# Shaping a minibinder for a Leptospira ABM domain-containing protein

This site on an ABM domain-containing protein from Leptospira poses a mixed chemical problem. A strand offers backbone hydrogen bonds, while hydrophobic and charged side chains lie side by side on it and on nearby helices. A binder has to cover the greasy surfaces without stranding polar groups away from water.

Target sequence: MIESLKQVGQELLTLESLPTSTAVEVAIVTCESSNLEHYHEMRKKMLPILKTQKGFLAWRAFQSKTTEGVMMDLLYWEQVEDCHEAGKNLQNTETGKEFFGLMKQTLVFELFERQAL

Starting binder, 68 residues: MTEEEVIEELKEMQSYWPAFKDDENLRIDPAPADDPDEYLFYVKAKSGLYQFIYSKKGYLLKIRLLAQ

All structures and binding outcomes here are computed, with nothing measured at the bench. Each variant is built on and compared with the incumbent, the best design so far. Substitutions are always in the binder, and target residues are labelled as such.

## W17F/K62A/I63E

Q: What does W17F/K62A/I63E do in a loop and the fourth strand?

A: Computed binding goes up sharply, making this the incumbent. F17 keeps tryptophan's contact with target F100 and rests against target M103 instead of hydrogen-bonding to its backbone. A62 still touches target E110. E63 loses side-chain contact with target F109 but keeps their backbone hydrogen bond. Elsewhere, binder Y50 gains a hydrogen bond to target Q105. No single substitution can be credited.

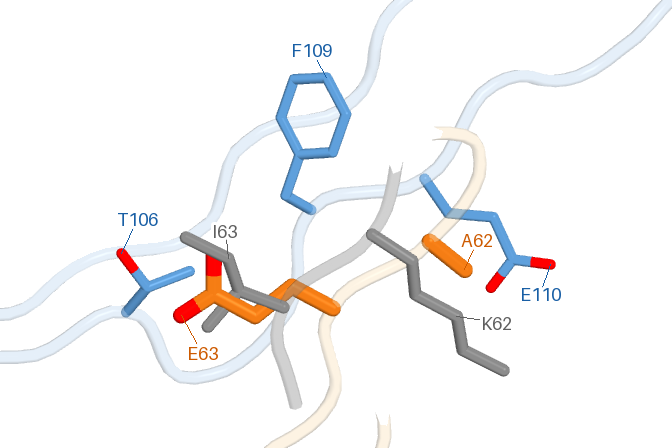
I63E and K62A, with old side chains gray, new ones orange, and target T106, F109 and E110 blue. These views use one predicted model apiece and draw its polar contacts as dashes; the discussion ignores those that don't recur across predictions.

## Q14L

Q: How does Q14L in the first helix fare?

A: Predicted binding is improved, and L14 is carried forward. Neither glutamine nor leucine makes steady contact with the target, so contacts do not explain the gain.

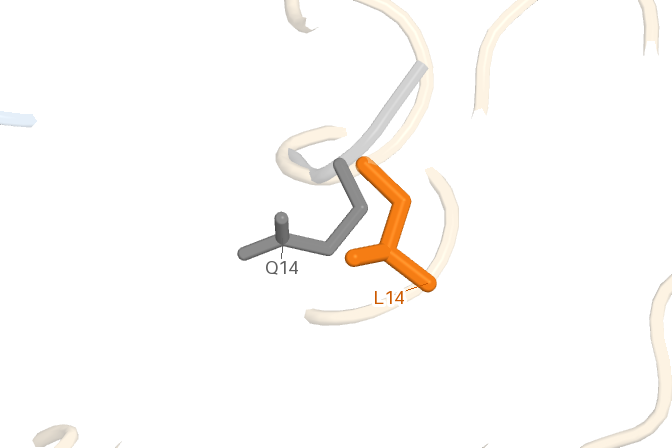
Q14L, with no target residue near enough to draw.

## E38H

Q: What happens with E38H in the second strand?

A: Computed binding goes up, and H38 joins the incumbent. A negative charge disappears, but neither residue steadily touches the target, leaving the cause unclear.

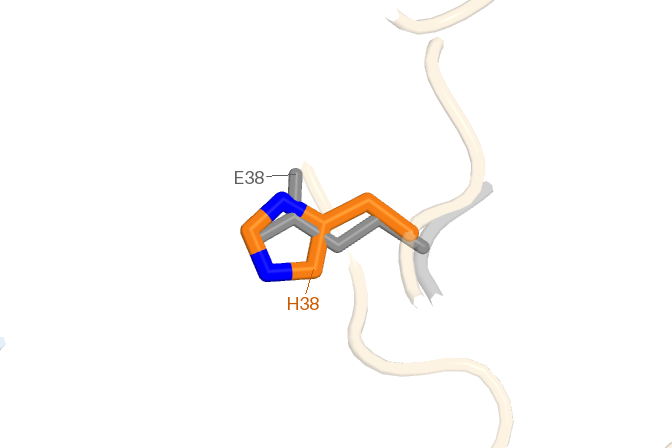
E38H, with no target residue within drawing range.

## Y59N/E63R

Q: What follows from Y59N/E63R?

A: Predicted binding is greatly reduced, and the incumbent stays. Loop residue N59 meets target V80, E81 and H84, as tyrosine did. R63 adds a hydrogen bond to target T106 and side-chain contact with target F109. Asparagine may cover the target helix less well than an aromatic ring, though the charge reversal at 63 could also matter.

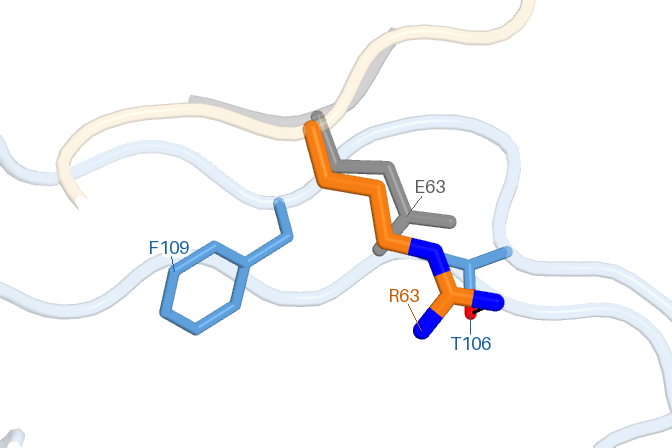
E63R beside target T106 and F109.

## E63Q

Q: What if E63Q swaps the acid for an amide?

A: Predicted binding is essentially unchanged, so E63 stays. Glutamine preserves the contact with target T106 and the backbone bond to target F109, suggesting that the negative charge is dispensable.

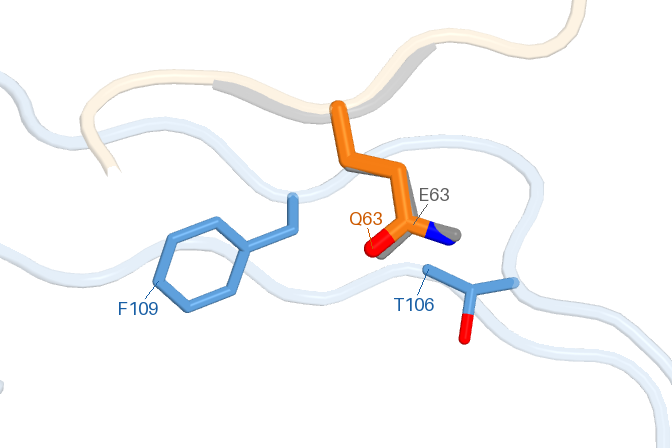
E63Q beside target T106 and F109.

## E12D/Q51E/E63Q

Q: How does the combination E12D/Q51E/E63Q compare?

A: Computed binding drops steeply, and the variant is discarded. In the first helix, D12 loses glutamate's faint contact with target Q91. Position 51, in the third strand, has no steady target contact either way, and Q63 keeps the existing ones. Since E63Q alone is neutral, the cost probably involves E12D, Q51E or the combination.

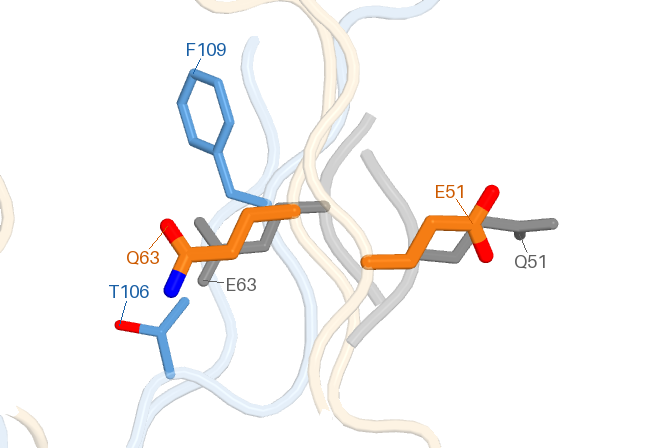
E63Q and Q51E, shown with target T106 and F109.

## P18G/A62R/Q68L

Q: What is the effect of P18G/A62R/Q68L?

A: Predicted binding is much reduced, so none is kept. Loop residue G18 trades proline's packing against target G101 and M103 for backbone bonds to target F100 and M103. R62 gains a salt bridge to target E110, while L68 loses glutamine's hydrogen bond to target Q105, as does binder Y50. A floppier loop or those lost bonds may outweigh the additions.

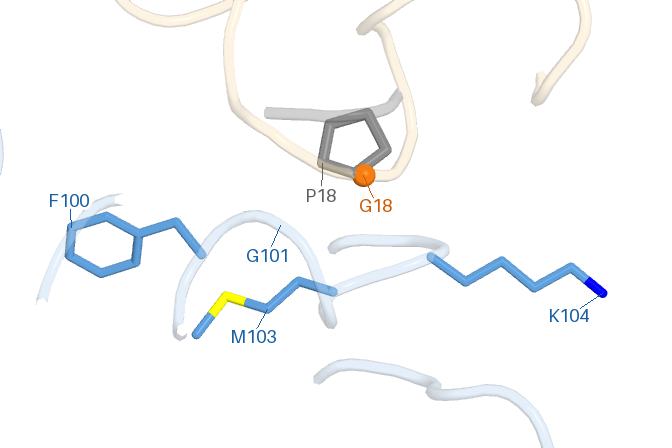
P18G near target F100, G101, M103 and K104.

## L60N

Q: What does L60N do just before the fourth strand?

A: Computed binding goes far down, and leucine stays. Both residues touch target F109, but a polar amide is probably a poorer partner for that aromatic ring. Neighbouring binder Y59 also loses contact with target V80.

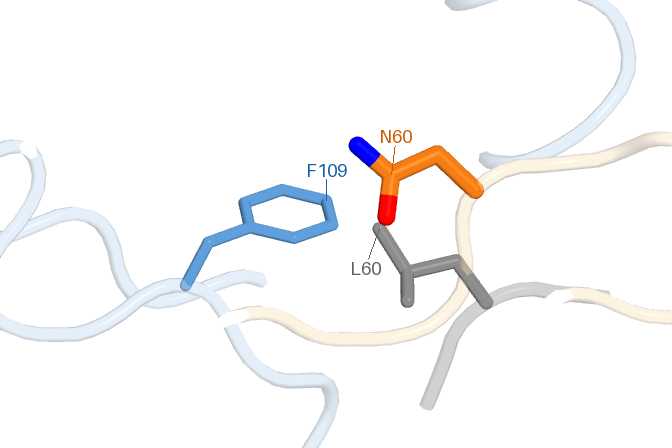
L60N next to target F109.

## M13L

Q: How does M13L in the first helix turn out?

A: Predicted binding holds about level, and the substitution is not adopted. Both hydrophobic side chains only graze target Q91.

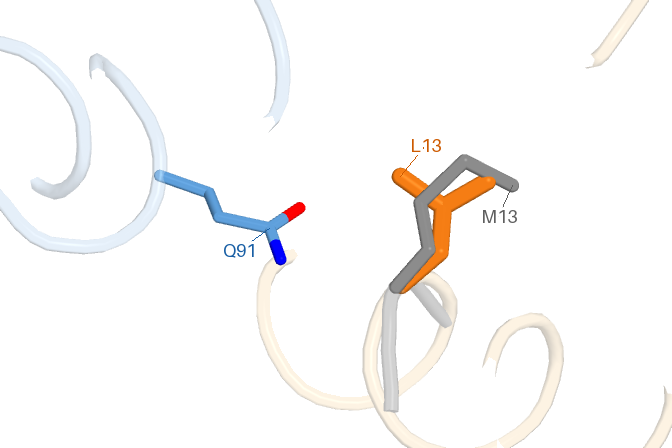
M13L near target Q91.

## A19T/L61Y/E63K

Q: What comes of A19T/L61Y/E63K?

A: Computed binding falls heavily, and the incumbent stands. Beforehand, A19 brushes target K104 and Q105, while L61 and E63 form backbone bonds to target L111 and F109, respectively. The variant cannot be placed reliably on the target, so there are no new contacts to interpret. Added bulk or reversed charge might disturb the strand pairing.

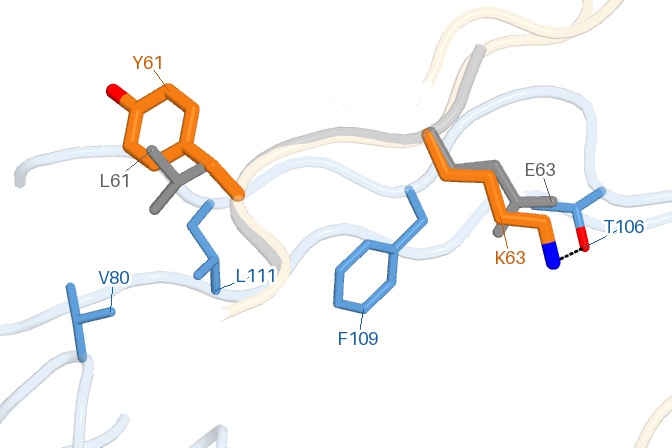
E63K and L61Y with target V80, T106, F109 and L111.

## F17L

Q: What happens when F17L replaces a ring with a branched chain?

A: Predicted binding is strongly reduced, so F17 remains. Phenylalanine lies against target F100 and M103, whereas leucine finds no steady contact, probably because it is too small to fill the space. The salt bridge from binder E9 to target K88 also disappears.

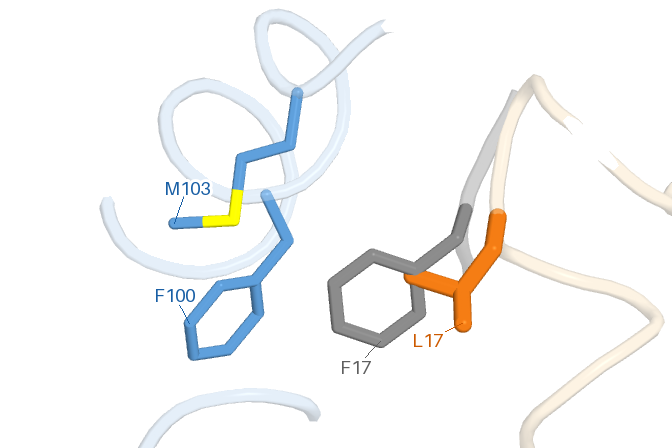
F17L with target F100 and M103.

## Y59N/E63M

Q: Where does Y59N/E63M lead?

A: Computed binding goes down sharply, and neither is retained. N59 hydrogen-bonds to target H84 and K88 but gives up target V80 and E81. M63 adds side-chain contact with target F109, while the backbone bond from binder L61 to target L111 is lost. Both variants containing Y59N fare badly, which hints that the tyrosine matters, although neither isolates it.

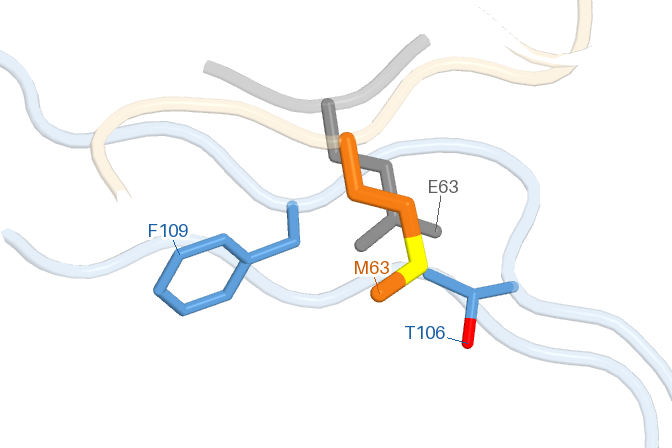
E63M beside target T106 and F109.

## A19G

Q: What does removing a loop methyl group with A19G do?

A: Predicted binding is about the same, and A19 stays. Alanine lightly touches target K104 and Q105, and glycine only the former, so the methyl group appears to contribute little.

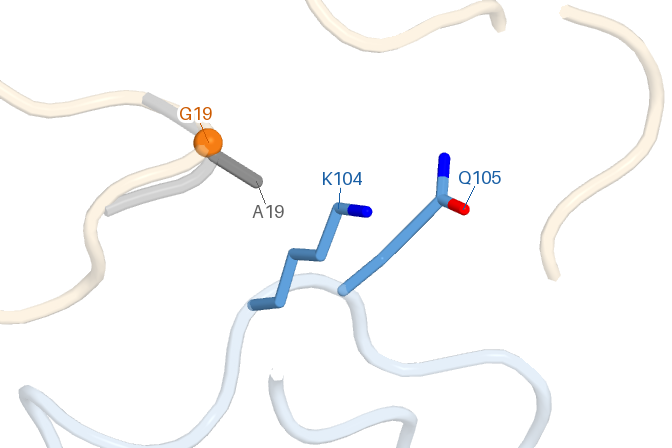
A19G near target K104 and Q105.

## M13Y/Y16V

Q: How does M13Y/Y16V in the first helix fare?

A: Computed binding goes up, and the variant becomes the incumbent. Y13, like methionine, only skims target Q91. V16 keeps contact with target Q91 and exchanges target K97 for F100, a plausible hydrophobic match. Binder E12 also gains a salt bridge to target K88. Either substitution, or both, could be responsible.

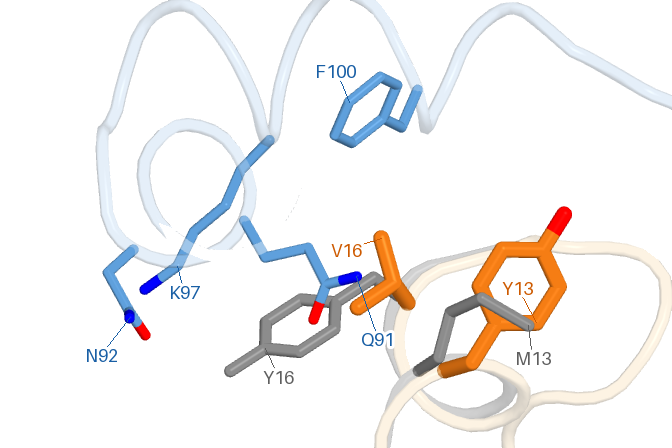
Y16V and M13Y with target Q91, N92, K97 and F100.

## Y13L

Q: What results from Y13L?

A: Predicted binding is reduced, so Y13 is kept. The marginal contact with target Q91 persists, but the salt bridge from binder E12 to target K88 is lost. Tyrosine may help position the helix in a way that leucine, earlier equivalent to methionine, does not.

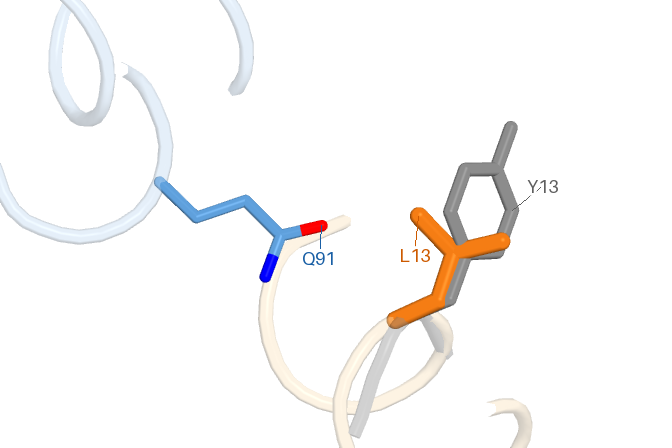
Y13L near target Q91.

## A62I

Q: What does A62I do in the fourth strand?

A: Computed binding goes down, and alanine remains. Both residues touch target E110, so the contacts offer no clear explanation. A larger hydrophobic group may sit poorly beside that carboxylate.

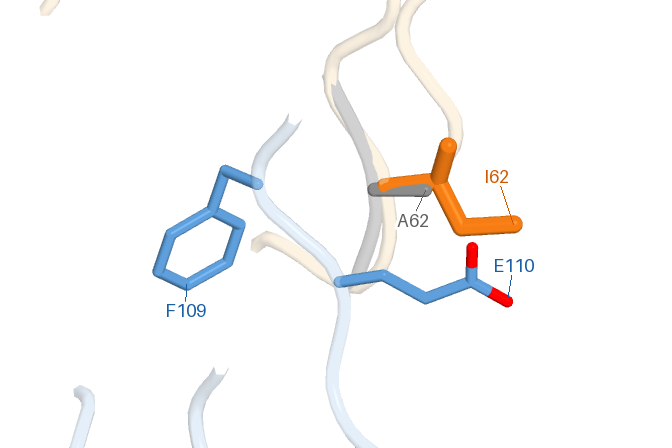
A62I beside target F109 and E110.

## The resulting design and what the target favors

The best design is the M13Y/Y16V variant, which also inherits W17F/K62A/I63E, Q14L and E38H. Its predicted binding is greatly improved over the start, and its interface is modelled with confidence.

Final sequence: MTEEEVIEELKEYLSVFPAFKDDENLRIDPAPADDPDHYLFYVKAKSGLYQFIYSKKGYLLAERLLAQ

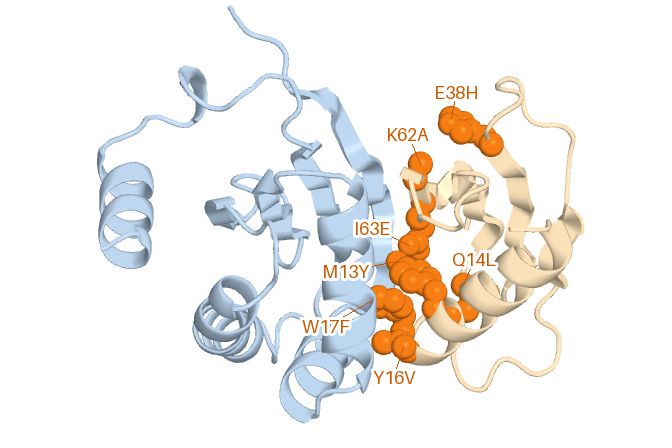
The whole final complex, with the target pale blue, the binder pale orange, and side chains that differ from the start as orange spheres.

The predictions favor a binder strand whose positions 61, 63 and 65 pair through the backbone with target L111, F109 and L107. Position 63 accepts glutamate or glutamine, and alanine is preferred to isoleucine at 62. Around this strand, they favor an aromatic ring at 17 against target F100 and M103, a hydrophobic side chain at 60 against target F109, and tyrosine over leucine at 13. Binder V16, P18 and Y59 also look well suited, though their evidence comes only from combined substitutions.

Polar contacts complete the modelled interface: binder E9 and E12 pair with target K88, binder R64 with target E110, and binder S47, Y50 and Q68 with target Q105. The predictions argue against shrinking F17 to leucine or turning L60 into a polar amide. They also caution against judging by contacts alone, since added hydrogen bonds can accompany a loss, while binder L14 and H38 help without steadily touching the target.